The target is a phage ABA sandwich domain-containing protein from bacteria.

Target sequence: MRPGREMDTRIAKEIFGHEVWATNKTLHEKTPEGKRPLRLYTKEIEWAFAVAEKMKITLLSVEGNRWFAFSAENDGWESPQAFVEFLAKGDYKGCGASVGENAAFVICEAALRAIDKRAQEREAALEATMVAEPTLTEAALPN

Starting nanobody, numbered sequentially along its chain: QVQLQESGGGLVQPGGSLRLSCAASGTSSLSGYVGWYRQAPGKERELVASILPGVPPDYAESVEGRFTISRDNVKNTLYLQMNSLKPEDTAMYYCRDDDTDSWGQGTQVTVSS

Backbone model:
């Protein structure tokens, strides 16, 4: 992924539930408070931070003037040791993460990766339920 | 490298129709923010139509209702269907991929009796 208007559009629509449209290549979003220019979520830190608040992103400063952003549904945040053990185990649920020099982009990429992963996991869980009930699936198919 | 190639231009009478195509090769995919621009002699290049995934198409006022932009993601091809053509539509038409900052060579559209 790269910073830009496609990512900004996905964030507005998929994370905030806003409508997005264009007029003469100027992008807008419709929010509960009204219409506004589509925010530069992937480029401006103040708007990326709204994404981080919505998605419960953990943001860490790391070596090399870089940022690490992370969100998971099953994380263990009761202590630093629990979090380190959670990361080392590698059994993440609904997880999105990113690392890079641009904090706004890193936050947004981690958030979208988490959304995509959660959608994949929901679909996999639905398919597992359908396999566990093969009689229902067979009854739904015409002969 | 990245290459965009327009086709489908030509000479057509007022009221006629043309369909422009833009094919991508190399690293350009025409999958992001893409559009059609045009430049008449002695004028600045202007936006005709653009699309971005998840957003309704955007049209210049002068072509609204007459032109339709579309994309075939399987073929990696951008289209411009131009109906009810007017002499004012005479221009070189260019395909642009904003994500790669790429332009095609252009295809000439001439609307004349």
């Amino acid at each position: 992924m790269r910073p830009g208007r496609e990512m900004d559009t996905r964030i507005a629509k998929e994370i905030f539930g806003h409508e997005v449209w264009a007029t003469n290549k100027t992008l807008h979003e419709k929010t509960p408070e009204g219409k506004r220019p589509l925010r530069l979520y992937t480029k401006e830190i103040e708007w990326a931070f709204a994404v981080a608040e919505k998605m419960k992103i953990t943001l860490l400063s790391v070596e090399g003037n870089r940022w690490f952003a992370f969100s998971a549904e099953n994380d263990g945040w009761e202590s630093p040791q629990a979090f380190v053990e959670f990361l080392a185990k590698g059994d993440y649920k609904g997880c999105g993460a990113s690392v890079g020099e641009n904090a706004a982009f890193v936050i947004c990429e981690a958030a979208l990766r988490a959304i995509d992963k959660r959608a994949q996991e929901r679909e996999a869980a639905l398919e597992a339920t359908m396999v566990a009930e093969p009689t229902l699936t067979e009854a739904a198919l015409p002969n | 490298q990245v290459q965009l190639q327009e086709s489908g231009g030509g000479l057509v009478q007022p009221g006629g129709s043309l369909r422009l195509s833009c094919a991508a090769s190399g690293t350009s995919s025409l999958s992001g923010y893409v559009g059609w621009y045009r430049q008449a002699p002695g004028k600045e290049r202007e936006l005709v139509a653009s699309i971005l995934p998840g957003v309704p198409p955007d049209y210049a006022e002068s072509v609204e209702g007459r032109f339709t932009i579309s994309r075939d993601n399987v073929k990696n091809t951008l289209y411009l269907q131009m109906n009810s053509l007017k002499p004012e539509d005479t221009a070189m038409y260019y395909c642009r991929d904003d994500d790669t900052d790429s332009w095609g060579q252009g295809t000439q559209v001439t609307v004349s009796s």

All structures and binding outcomes described here are computed rather than measured.

## Round 1: Positions 98 and 99

The first round swaps aspartate 98 to glutamate and aspartate 99 to glutamate in the binder's CDR3, where they form salt bridges with the target's Lys25 and Arg2, respectively. Predicted affinity falls sharply relative to the starting design, which remains the baseline. No reliable binding mode emerges. Both charges are conserved, so the added side-chain length may be at fault in this setting.

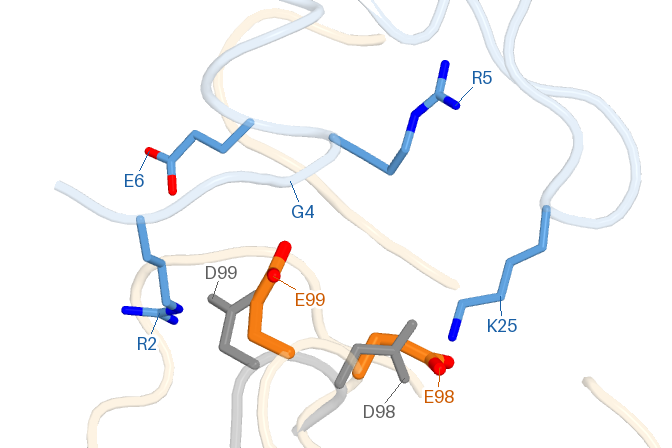
Glutamates at 98 and 99 near target Arg2 and Lys25, with old side chains gray, new ones orange and target residues blue. In every panel, a dashed line is a polar contact in that particular model; the discussion ignores those that don't recur across predictions.

## Round 2: Positions 58 and 99

Binder Asp58, in CDR2, lies against target Ala22 and Thr23 and hydrogen-bonds to the backbone of Asn24 and Lys25. If we swap aspartate 58 to arginine and aspartate 99 to glutamate, we see much looser predicted binding. The complex is poorly defined. A long cation may suit this backbone site badly, although the swaps cannot be separated.

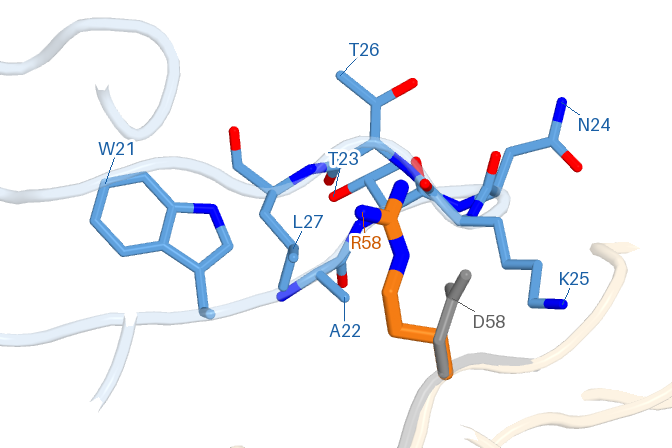
Aspartate 58 to arginine, beside target residues Trp21 to Leu27.

## Round 3: Positions 50, 55 and 56

Three CDR2 swaps follow: serine 50 to glutamine, valine 55 to asparagine and proline 56 to leucine. Ser50 touches target Lys25, Val55 rests on Thr9, Val20, Trp21, Ala22 and Leu27, and Pro56 grazes Val20 and Trp21. With these applied, modelled binding is greatly reduced. The binder finds no clear placement, perhaps because a polar amide replaces valine on a largely hydrophobic patch.

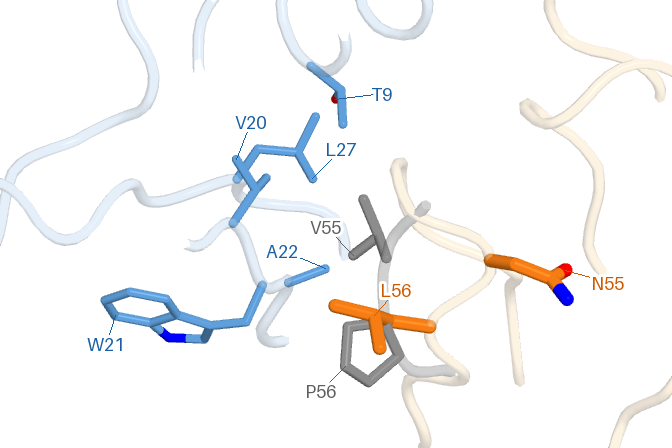
Valine 55 to asparagine and proline 56 to leucine, near target Val20, Trp21 and Leu27.

## Round 4: Positions 58 and 99

This round pairs aspartate 58 to asparagine, at the contact with target Ala22 through Lys25, with aspartate 99 to glutamate, opposite Arg2. The predicted association deteriorates markedly. Both swaps are chemically conservative, and without a dependable structure the loss is unexplained.

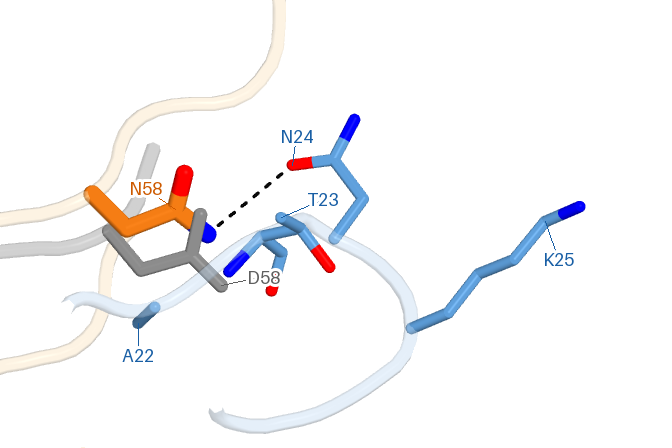
Aspartate 58 to asparagine, beside target Ala22, Thr23, Asn24 and Lys25.

## Round 5: Positions 50 and 99

Next come serine 50 to aspartate and aspartate 99 to glutamate, at residues touching target Lys25 and Arg2, respectively. The resulting binder is predicted to engage far less tightly than the baseline. Its orientation is unresolved, but placing an acid near a lysine is evidently not sufficient.

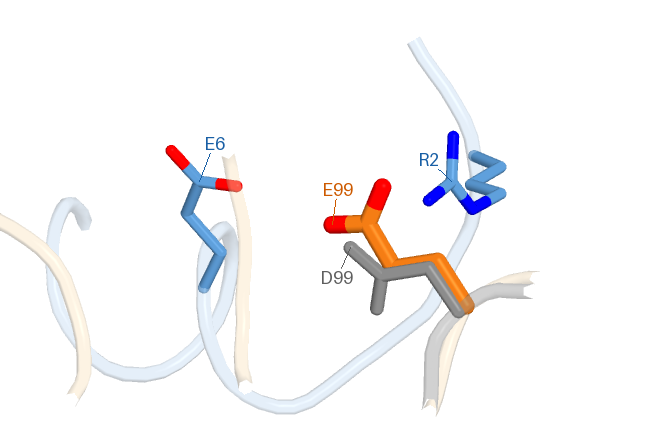
Aspartate 99 to glutamate, near target Arg2 and Glu6.

## Round 6: Positions 58 and 98

Aspartate 58 to asparagine is now combined with aspartate 98 to leucine, altering the binder's backbone contact at target Asn24 and Lys25 and its salt bridge to Lys25. The computed verdict is improved binding, and this design becomes the baseline.

Asn58 stays against target Ala22 and Thr23 and hydrogen-bonds to Asn24 and the Thr23 backbone, plausibly helped by an amide that both donates and accepts. Leu98 makes no lasting contact, and binder Tyr33, Tyr37 and Leu47 also release Lys25, while Asp99 gains a hydrogen bond to the target's Arg5 backbone. The Lys25 contacts thus appear dispensable, though neither swap can be credited alone.

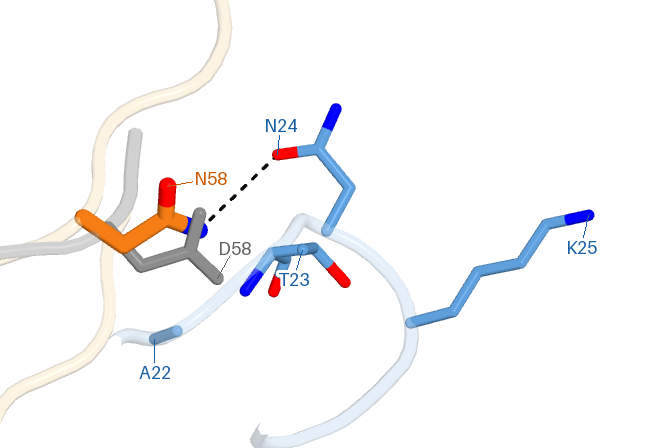
Aspartate 58 to asparagine, with target residues Ala22 to Lys25.

## Round 7: Positions 52, 58 and 59

The swaps are leucine 52 to phenylalanine, asparagine 58 to glutamate and tyrosine 59 to arginine, all in CDR2. Leu52 sits against target Arg5, Glu6 and Leu27, Asn58 bonds to Thr23 and Asn24, and Tyr59 brushes Asn24. Predicted affinity decreases steeply against the baseline. No convincing complex forms, possibly because the larger residues at 52 and 58 crowd the interface.

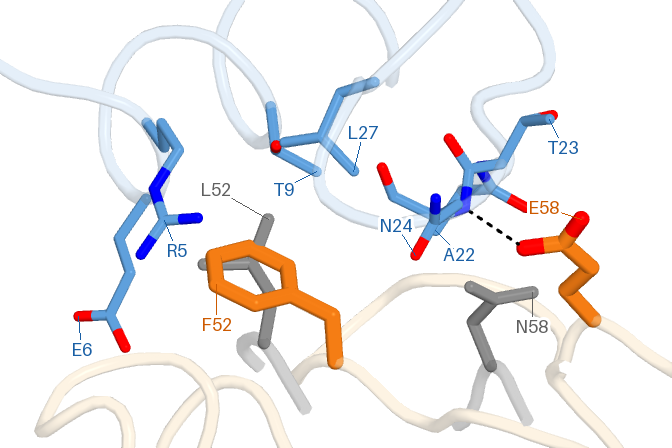
Leucine 52 to phenylalanine and asparagine 58 to glutamate, near target Arg5, Glu6, Asn24 and Leu27.

## Round 8: Positions 33, 52 and 53

Binder Tyr33, in CDR1, shares target Arg5 and Leu27 with Leu52, while Pro53 touches Glu6. Introducing tyrosine 33 to threonine, leucine 52 to phenylalanine and proline 53 to valine gives much looser modelled binding. The arrangement becomes uncertain, and losing both an aromatic surface and proline's rigidity may contribute.

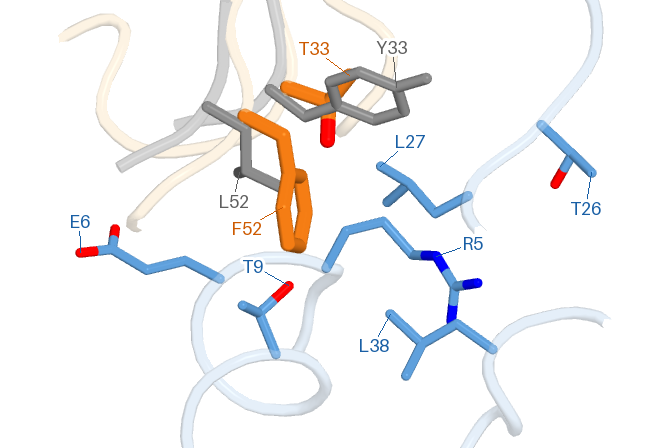
Tyrosine 33 to threonine and leucine 52 to phenylalanine, near target Arg5, Glu6 and Leu27.

## Round 9: Positions 33, 52 and 58

Tyrosine 33 to alanine and leucine 52 to isoleucine alter the binder's contact with target Arg5, Glu6 and Leu27, while asparagine 58 to histidine alters that with Ala22 through Asn24. Binding is predicted to be strongly reduced.

The binder shifts on the target. Ala33 retains only Leu27, Ile52 leaves the helix for Val20, Trp21 and Ala22 while keeping Leu27, and His58 has no persistent partner. New contacts from framework Tyr37 and Leu47 apparently cannot compensate for the lost helix packing and Asn58 hydrogen bonds.

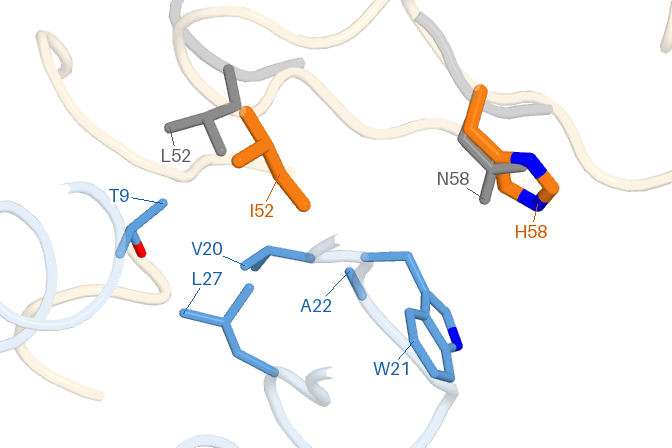
Leucine 52 to isoleucine and asparagine 58 to histidine, with target Val20, Trp21, Ala22 and Leu27.

## Round 10: Positions 28, 98 and 99

This round swaps serine 28 to phenylalanine, leucine 98 to glutamate and aspartate 99 to glutamate. Of the old residues, only Asp99 steadily contacts the target, through the Arg5 backbone. The predicted association improves, and all three swaps enter the baseline.

Glu99 lies against target Gly4 and Arg5 and hydrogen-bonds to the backbone of Arg5 and Glu6, while binder Gly32 gains a backbone hydrogen bond to Glu6. Leu52 releases Arg5, and Asn58 trades Thr23 for the Asn24 backbone. Glutamate's reach may let it cap the start of the target helix, but any benefit depends on context, since Glu99 also appears in rounds 1, 2, 4 and 5. Phe28 and Glu98 have no steady partners, leaving their contribution unexplained.

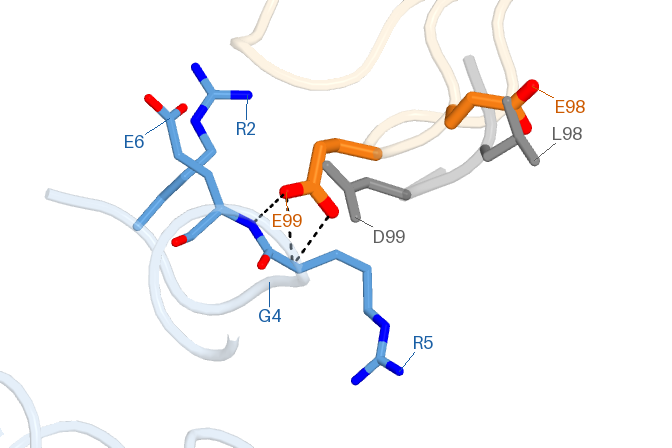
Glutamates at 98 and 99, near target Arg2, Gly4, Arg5 and Glu6.

## Round 11: Positions 52, 53 and 100

Binder Leu52 and Pro53 touch target Glu6, Leu52 also meets Leu27, and Thr100 skims Arg2. The binder bearing leucine 52 to phenylalanine, proline 53 to phenylalanine and threonine 100 to isoleucine is predicted to engage far less tightly than the baseline. It has no settled position, perhaps because adjacent aromatic rings are too bulky beside the helix.

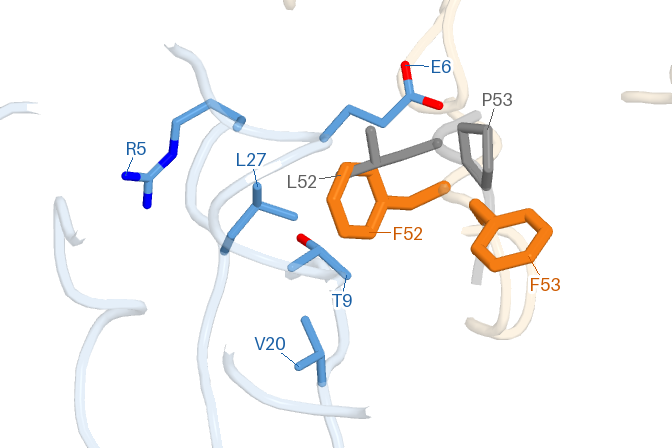
Phenylalanines at 52 and 53, near target Arg5, Glu6, Thr9 and Leu27.

## Round 12: Positions 32 and 55

Glycine 32 to aspartate changes the residue whose backbone bonds to target Glu6, and valine 55 to arginine changes the one resting on Val20 and Trp21. Computed binding is severely weakened, with no trustworthy structure. Aspartate could repel Glu6, and arginine, like asparagine earlier, brings polarity to a hydrophobic patch.

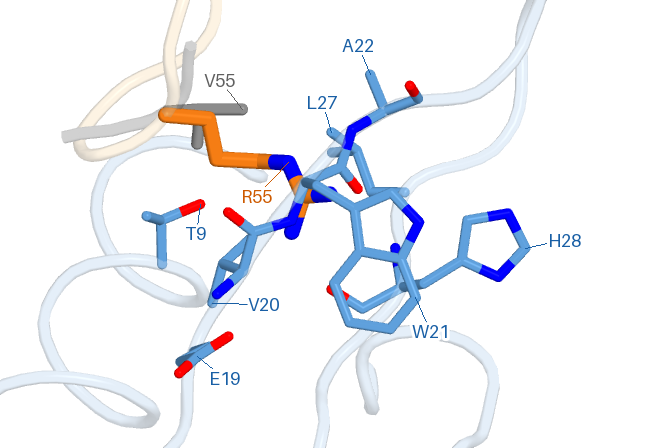
Valine 55 to arginine, near target Glu19, Val20, Trp21 and Leu27.

## Round 13: Positions 33 and 54

Here the swaps are tyrosine 33 to leucine, at the contact with target Arg5 and Leu27, and glycine 54 to tryptophan, where the binder backbone hydrogen-bonds to Lys13. Predicted affinity drops substantially. The complex is ill-defined; leucine may not replace the ring's packing, and tryptophan may distort a turn suited to glycine.

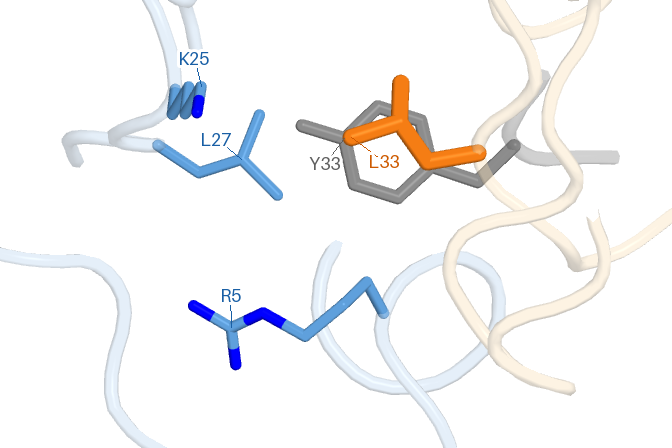
Tyrosine 33 to leucine, near target Arg5, Lys25 and Leu27.

## Round 14: Positions 30 and 100

Binder Leu30 has no steady target contact, and Thr100 only grazes Arg2. If we swap leucine 30 to lysine and threonine 100 to glutamate, we see far looser predicted binding. No clear binding mode remains, and these marginal contacts do not explain why.

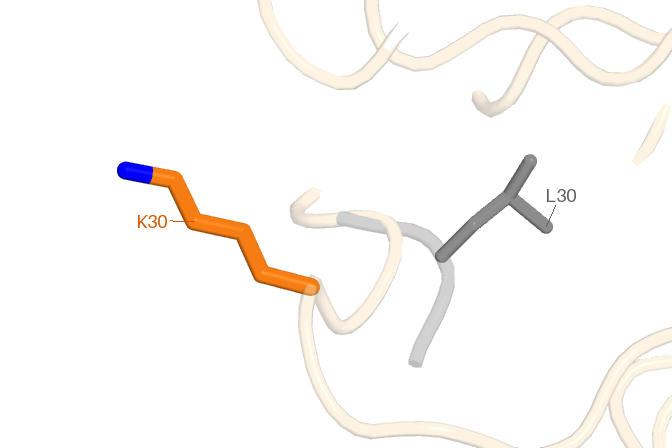
Leucine 30 to lysine, with no target residue close enough to draw.

## Round 15: Positions 53, 56 and 58

The swaps are proline 53 to lysine, proline 56 to alanine and asparagine 58 to glycine. The prolines touch target Glu6 and, lightly, Val20, while Asn58 meets Ala22 and the Asn24 backbone. With these applied, expected binding is heavily reduced. The placement is unreliable, plausibly because all three loosen CDR2 and glycine lacks a hydrogen-bonding side chain.

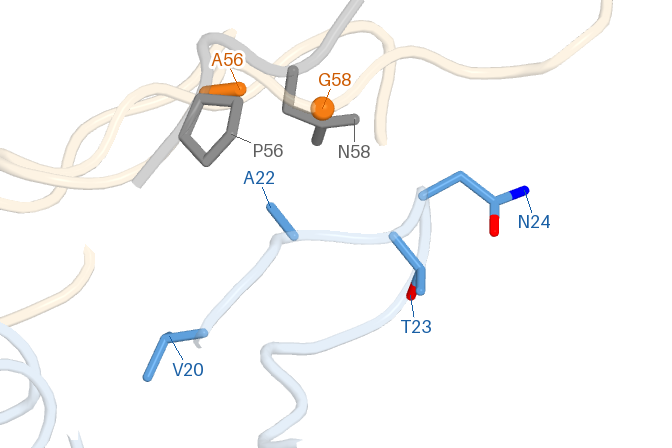
Proline 56 to alanine and asparagine 58 to glycine, near target Val20, Ala22 and Asn24.

## Round 16: Positions 52, 53 and 57

Leucine 52 to threonine and proline 53 to serine alter the packing at target Glu6 and, for Leu52, Leu27, while proline 57 to threonine changes a residue without steady contact. The predicted association deteriorates greatly. No stable arrangement is found, consistent with lost nonpolar surface and a more flexible loop.

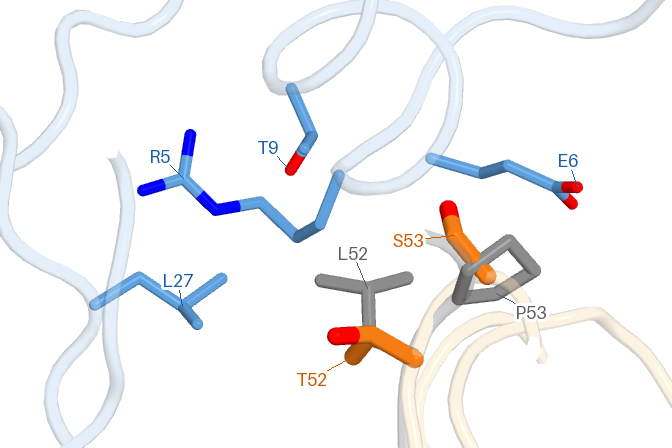
Leucine 52 to threonine and proline 53 to serine, near target Arg5, Glu6, Thr9 and Leu27.

## What the predictions favor

The best design is that of round 10, carrying Phe28, Asn58, Glu98 and Glu99. It is predicted to bind far better than the starting nanobody, with moderate confidence in its interface.

Final sequence: QVQLQESGGGLVQPGGSLRLSCAASGTFSLSGYVGWYRQAPGKERELVASILPGVPPNYAESVEGRFTISRDNVKNTLYLQMNSLKPEDTAMYYCRDEETDSWGQGTQVTVSS

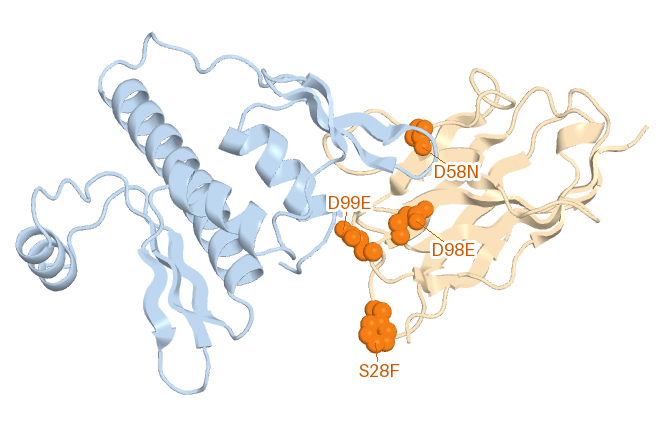
The final complex, with the target pale blue, the binder pale orange and side chains differing from the start as orange spheres.

The predictions favor a binder spanning the target's Arg5 to Lys13 helix and the neighboring strands. At the helix, binder Glu99 reaches the backbone of Arg5 and Glu6, while glycines at 32 and 54 make backbone hydrogen bonds to Glu6 and Lys13. Aromatic Tyr33, aliphatic Leu52 and rigid Pro53 together cover target Arg5, Glu6 and Leu27. On the strands, a small hydrophobic residue at binder position 55 suits Val20 and Trp21, and a compact amide at 58 suits Ala22 and the Asn24 backbone, with framework Leu47 alongside. A salt bridge to target Lys25 appears unnecessary.

The predictions disfavor polar residues at 55, bulk at the glycines, replacement of Tyr33, Leu52 or the CDR2 prolines, and large side chains or glycine at 58. Because every swap is tested in company, these preferences are inferences about combinations, and even Asn58 and Glu99 are favored only in some backgrounds.